User: The target is ribosomal silencing factor RsfS.

Target sequence: MKLLKTIVSAIDDGKAEDIKVLDMNNVSPLVDYMVLATGRSDRQVQALVTRVKKAVTENGFDIKHIEGNQMNLWVLVDCKDIIVHVFQEDERVKYNLESLWADVPRLQVDDILE

Starting minibinder: QSEEEEPPELIEEIQKVAPGNSKAQVIILEKLTELMGAGSEKKKIEILKKLLEEVEEVKKEEQ

Advisor: Every structure and change in binding described here is predicted, not measured.

User: What is the net effect on binding when the starting binder takes I28V and M36L?

Advisor: Essentially none is predicted. The binder's Val28 rests against the target's Trp101, as isoleucine does. Leu36 keeps methionine's contacts with target Glu67, Trp74 and Leu76, missing only Val75. These conservative substitutions seem to do much the same job, and the starting design remains the incumbent.

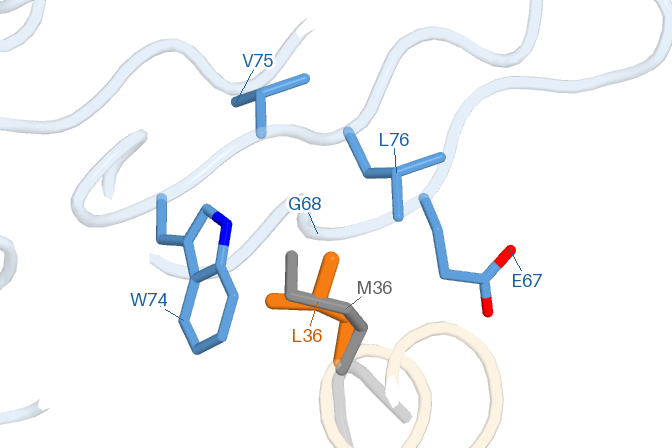
M36L beside target Glu67, Trp74 and Leu76, with the old side chain gray, the new one orange and target residues blue. Dashes in these pictures mark polar contacts in a single prediction; the text follows the consensus of the predictions, so the two can differ.

User: If the incumbent acquires Q15V, I28K and L32A, which way does binding move?

Advisor: Probably nowhere; the prediction stays flat. Val15 still meets target Ser99 and Leu100. Ala32 keeps target Leu97 but no longer reaches Trp101, while Lys28 lies against that ring and adds a hydrogen bond to the Leu100 backbone. The gain may offset the loss.

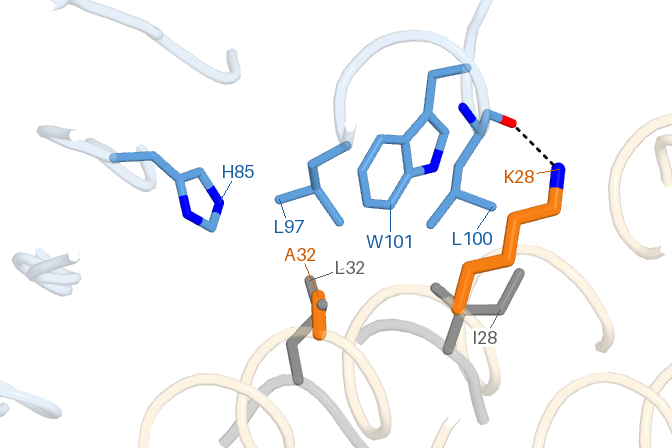
L32A and I28K with target His85, Leu97, Leu100 and Trp101.

User: Is the P8L, M36L variant an improvement over the incumbent?

Advisor: No, it is predicted to be on par. The binder's Pro8 sits against target Lys94, whereas Leu8 only grazes that stretch, so its larger hydrophobic surface appears to go unused. Leu36 again gives up only target Val75.

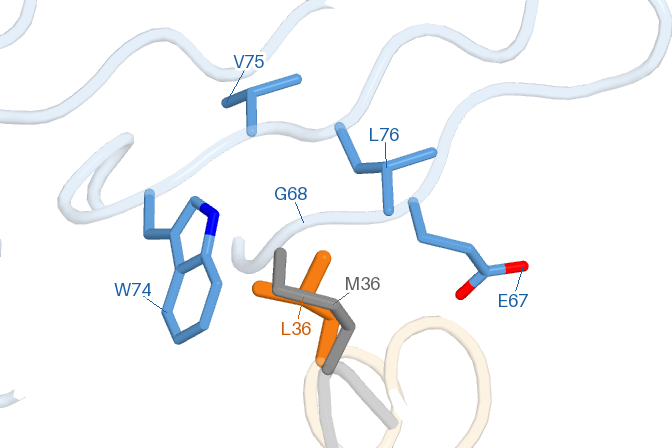
M36L among target Glu67, Trp74, Val75 and Leu76.

User: Would a variant with P8D and T33Q bind better or worse?

Advisor: Neither; computed binding is about the same. Asp8 trades proline's packing for a backbone-to-backbone hydrogen bond with target Lys94. In helix 2, Gln33 leaves target Glu67 and hydrogen-bonds to His65 and Asp78. Such bonds compete with water, which may be why they bring no net benefit.

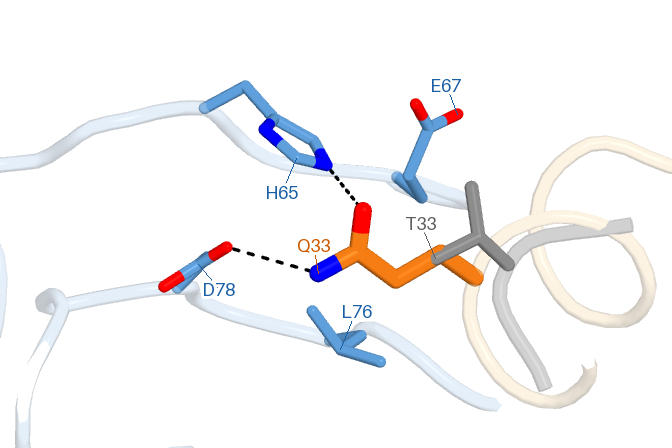
T33Q near target His65, Glu67 and Asp78.

User: Do T33S and M36A make the binder stickier?

Advisor: Yes, it is predicted to be stickier. Ser33 only brushes the target, and Ala36 keeps target Glu67 and Trp74 while losing Val75 and Leu76. Elsewhere, binder Leu32 gains target His85, and binder Ala38 makes a backbone hydrogen bond to target Asn69. Smaller side chains may let helix 2 settle better against the target's strands, though neither substitution can be credited alone. This variant becomes the incumbent.

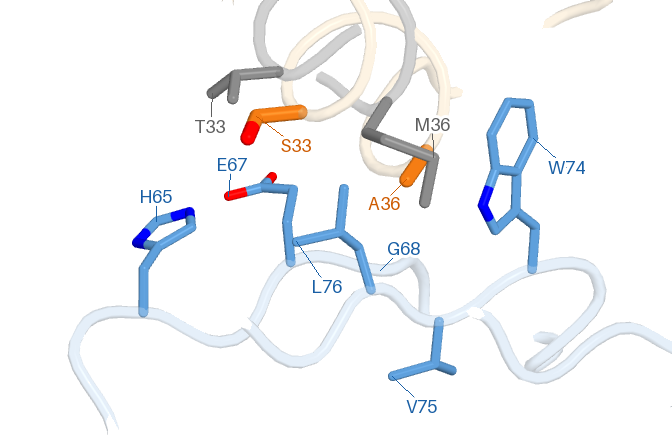
M36A and T33S facing target His65, Glu67, Trp74 and Leu76.

User: Real talk, are A38Y and E41I bad news for binding?

Advisor: Yes, predicted binding suffers badly, and no reliable bound arrangement emerges. In the incumbent, Ala38 lies in a loop bonded to target Asn69, and Glu41 in helix 3 forms a salt bridge with target Lys94 and a hydrogen bond to Tyr95. Isoleucine's side chain can make neither, and tyrosine might crowd the loop.

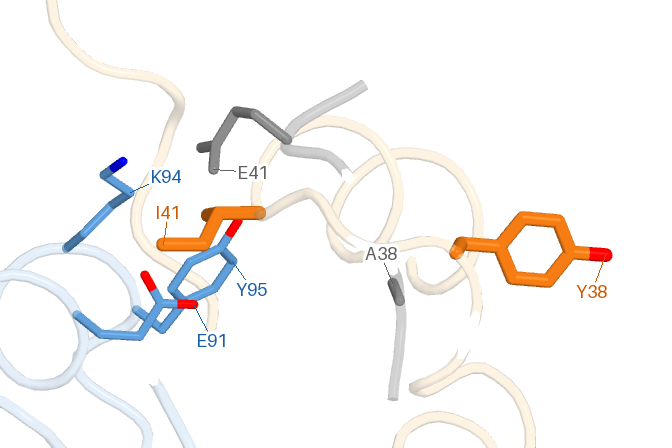
E41I and A38Y laid onto the incumbent's pose, with target Glu91, Lys94 and Tyr95.

User: What is the net effect of V26D with L48F?

Advisor: No net effect is expected. In helix 2, Val26 touches target Pro29 and Leu30, while Asp26 merely skims that loop. In helix 3, Phe48 meets target Tyr95 just as leucine does. Valine's packing seems either dispensable or compensated here.

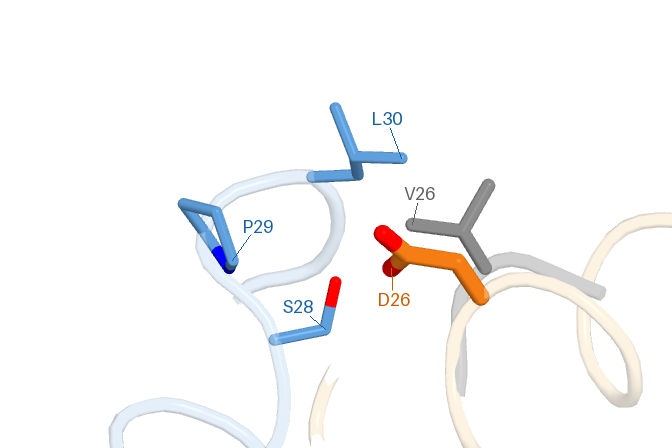
V26D beside target Ser28, Pro29 and Leu30.

User: Suppose the incumbent acquires L32M and K44R. Where does binding go?

Advisor: In the prediction, it stays level. Met32 keeps target His85 and Leu97 and adds Trp101. Arg44 preserves the salt bridge from helix 3 to target Glu91 and adds Trp74, but the binder's Ala38 loses its backbone bond. Keeping one position hydrophobic and the other positive plausibly preserves what matters.

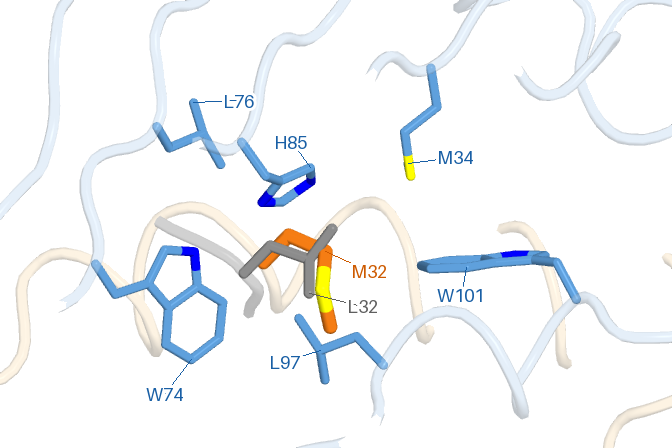
L32M amid target Trp74, His85, Leu97 and Trp101.

User: Does the S22K, V26L variant improve on the incumbent?

Advisor: Yes, a large improvement is predicted. Ser22 has no steady partner, whereas Lys22 reaches target Asn26, and binder position 26 moves from target Pro29 and Leu30 to Ser28. The binder's Gly20 gains a backbone hydrogen bond to target Asp103, and its Gln25 switches its bond from target Trp101 to the Leu100 backbone. Together, the longer side chains may reseat this end of helix 2. Both are carried forward.

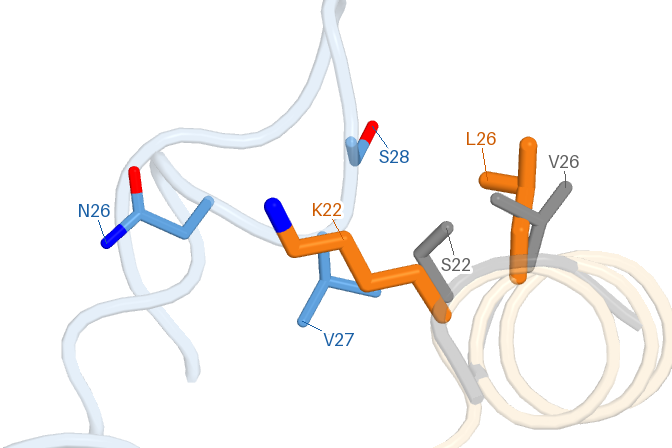
V26L and S22K by target Asn26, Val27 and Ser28, with the old binder laid onto the new pose.

User: Would Q15H with E56K bind better or worse?

Advisor: Far worse, as modelled. His15 keeps target Ser99, bonds to its backbone and adds Leu100, while binder Ile11 and Ala18 lose Leu100. Binder position 56 has no steady target contact before or after its charge reversal. The contacts do not explain a drop this large.

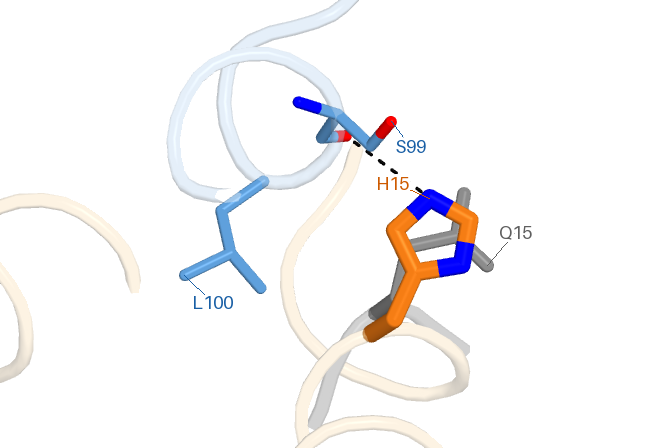
Q15H with target Ser99 and Leu100.

User: Do P7E, P8V and Q15H make it stickier?

Advisor: Yes, stickier by prediction, and this becomes the incumbent. In helix 1, Pro7 simply rests on target Lys94 and Tyr95; Glu7 forms a salt bridge with the first and a hydrogen bond to the second, despite the like charge of target Glu91 nearby. Val8 retains Lys94, and His15 hydrogen-bonds to target Ser99 and the Tyr95 backbone. Since Q15H appears in both a loss and a gain, its own contribution is unresolved.

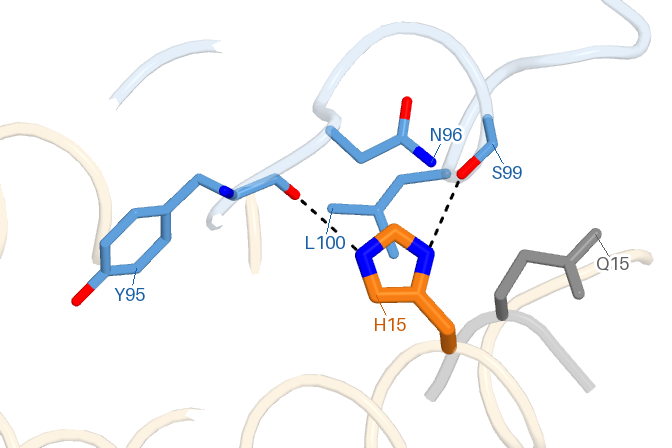
Q15H alongside target Tyr95, Asn96, Ser99 and Leu100.

User: Frankly, are I14T and L32D bad news?

Advisor: Yes, computed binding falls sharply, and the variant cannot be placed with confidence. The incumbent's Ile14 hardly reaches target Leu100, but its Leu32 nestles among target Trp74, His85, Leu97 and Trp101. Burying a charge in that largely hydrophobic pocket is the likelier culprit.

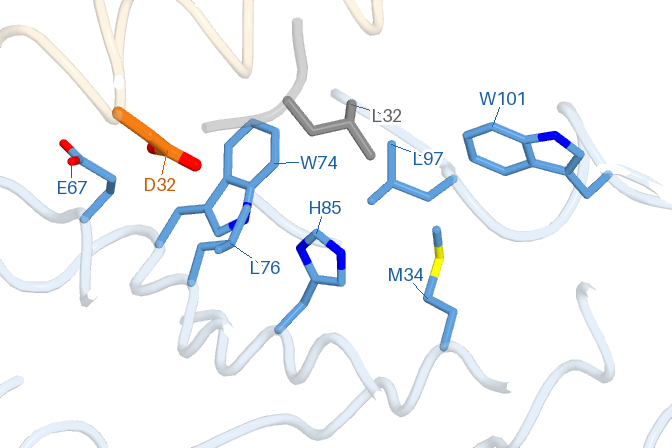
L32D overlaid on the incumbent's pose, with target Trp74, His85, Leu97 and Trp101.

User: What is the net effect of E7R, K22R and L29F?

Advisor: Predicted binding is about unchanged. Arg7 pairs with target Glu91 but sits near Lys94, swapping which neighbour attracts and which repels. Arg22 gains a salt bridge to target Asp103, and Phe29 adds target Ser28 and Met34 to leucine's Met24, Val31 and Trp101. Packing lost by binder His15, Ser33 and Leu35 may cancel those additions.

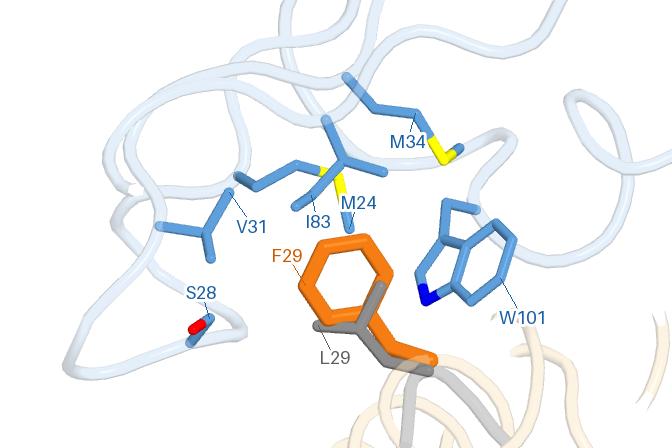
L29F among target Met24, Val31, Met34 and Trp101.

User: If the incumbent takes E41T and K44V, which way does binding move?

Advisor: Steeply downward, the prediction says, with no dependable bound structure. The incumbent's Glu41 now only grazes target Lys94, but its Lys44 forms a salt bridge with target Glu91. Valine cannot supply that charge, which may account for the loss.

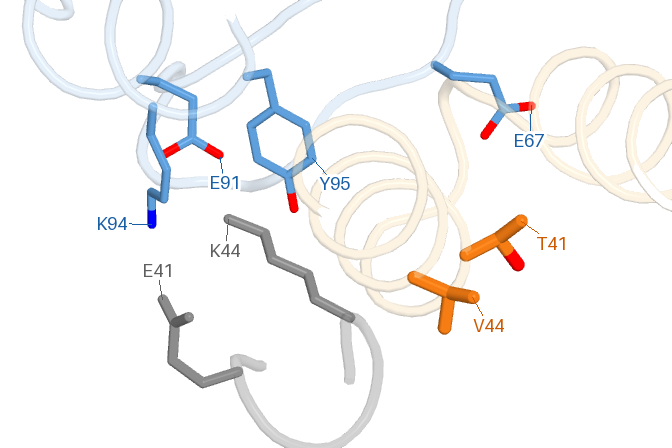
K44V and E41T superimposed on the incumbent's pose, near target Glu91, Lys94 and Tyr95.

User: Is the I11A, K44E variant an improvement?

Advisor: No, it is predicted to be a long step backward, and its placement is uncertain. Alanine would shrink binder Ile11's packing against target Lys94 and Tyr95, while Glu44 would face target Glu91 with a like charge. Suspicion again falls on losing Lys44, though neither variant isolates it.

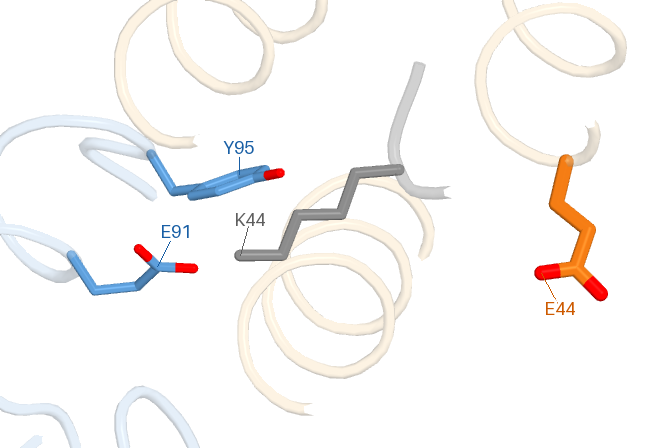
K44E laid onto the incumbent's pose, beside target Glu91 and Tyr95.

User: Would A18W with L32Y bind better or worse?

Advisor: Much worse, by prediction. In the binder's loop, Ala18 scarcely meets the target, whereas Trp18 lies against target Leu100 and Trp101. Tyr32 keeps leucine's partners, adding target Met34 and a hydrogen bond to Trp101. Yet binder His15 and Gln25 lose their bonds to target Ser99 and Leu100, respectively, so the bulky rings may disturb the surrounding fit.

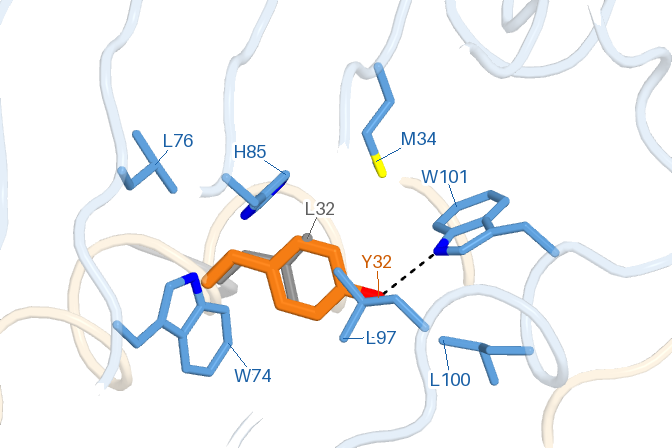
L32Y with target Met34, Trp74, His85, Leu97 and Trp101.

User: Do L29I and A36K make the binder stickier?

Advisor: No, it is modelled as far less sticky, without a trustworthy pose. The incumbent's Leu29 touches target Met24, Val31 and Trp101, and its Ala36 sits against target Trp74. A long, charged lysine may fit poorly there, or isoleucine's branching near the backbone may upset the packing.

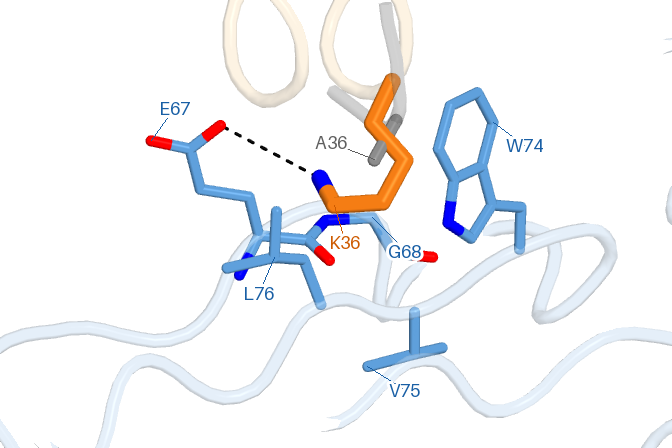
A36K overlaid on the incumbent's pose, with target Glu67, Trp74 and Leu76.

User: Straight answer, are I28V and L35I bad news?

Advisor: No, good news: predicted binding rises, and both are kept. Val28 holds target Trp101 but releases Leu100, Ile35 retains leucine's contacts with target Trp74 and Tyr95, and binder Ser33 shifts from target Glu67 to Leu76. Subtle repacking is possible, but the contacts offer no clear cause.

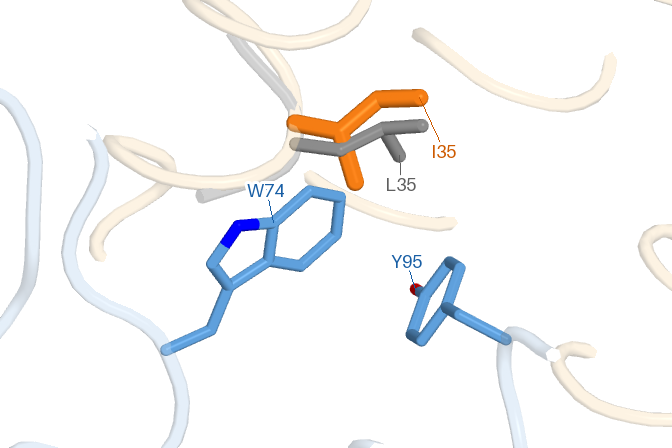
L35I against target Trp74 and Tyr95.

User: Which design is best overall?

Advisor: This incumbent, which is predicted to bind far better than the start and has a confidently modelled interface. It carries P7E, P8V, Q15H, S22K, V26L, I28V, T33S, L35I and M36A.

Final sequence: QSEEEEEVELIEEIHKVAPGNKKAQLIVLEKLSEIAGAGSEKKKIEILKKLLEEVEEVKKEEQ

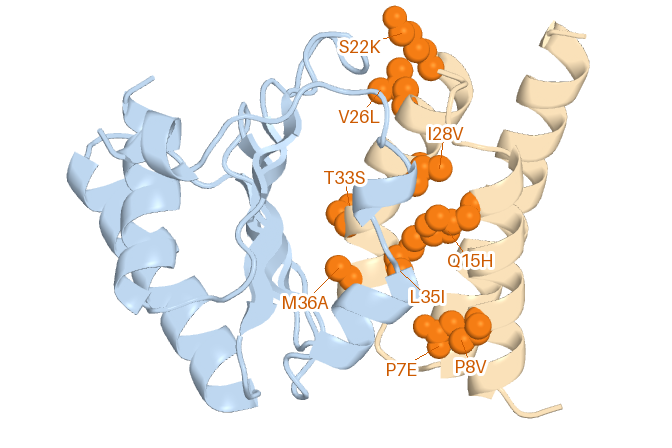
The final complex, with the target pale blue, the binder pale orange and side chains that differ from the start as orange spheres.

User: What does this target want from a binder?

Advisor: The predictions favor a hydrophobic face on helix 2, with Leu32 among target Trp74, His85, Leu97 and Trp101, flanked by the binder's aliphatic Val28, Leu29 and Ile35. They favor small side chains at binder positions 33 and 36, against the target's strands, and the longer Lys22 and Leu26 by its loop.

Around that core, they favor a positive residue at binder position 44 for target Glu91. Helix 1 does well with Glu7, Val8 and Ile11 around target Lys94, and with His15 hydrogen-bonding near target Ser99.

They disfavor variants with aspartate or tyrosine at binder position 32, lysine at 36, no positive charge at 44, or the pairs A38Y with E41I and Q15H with E56K. Because the substitutions come in groups, each single-position preference is an inference, and extra contacts alone do not ensure stronger predicted binding.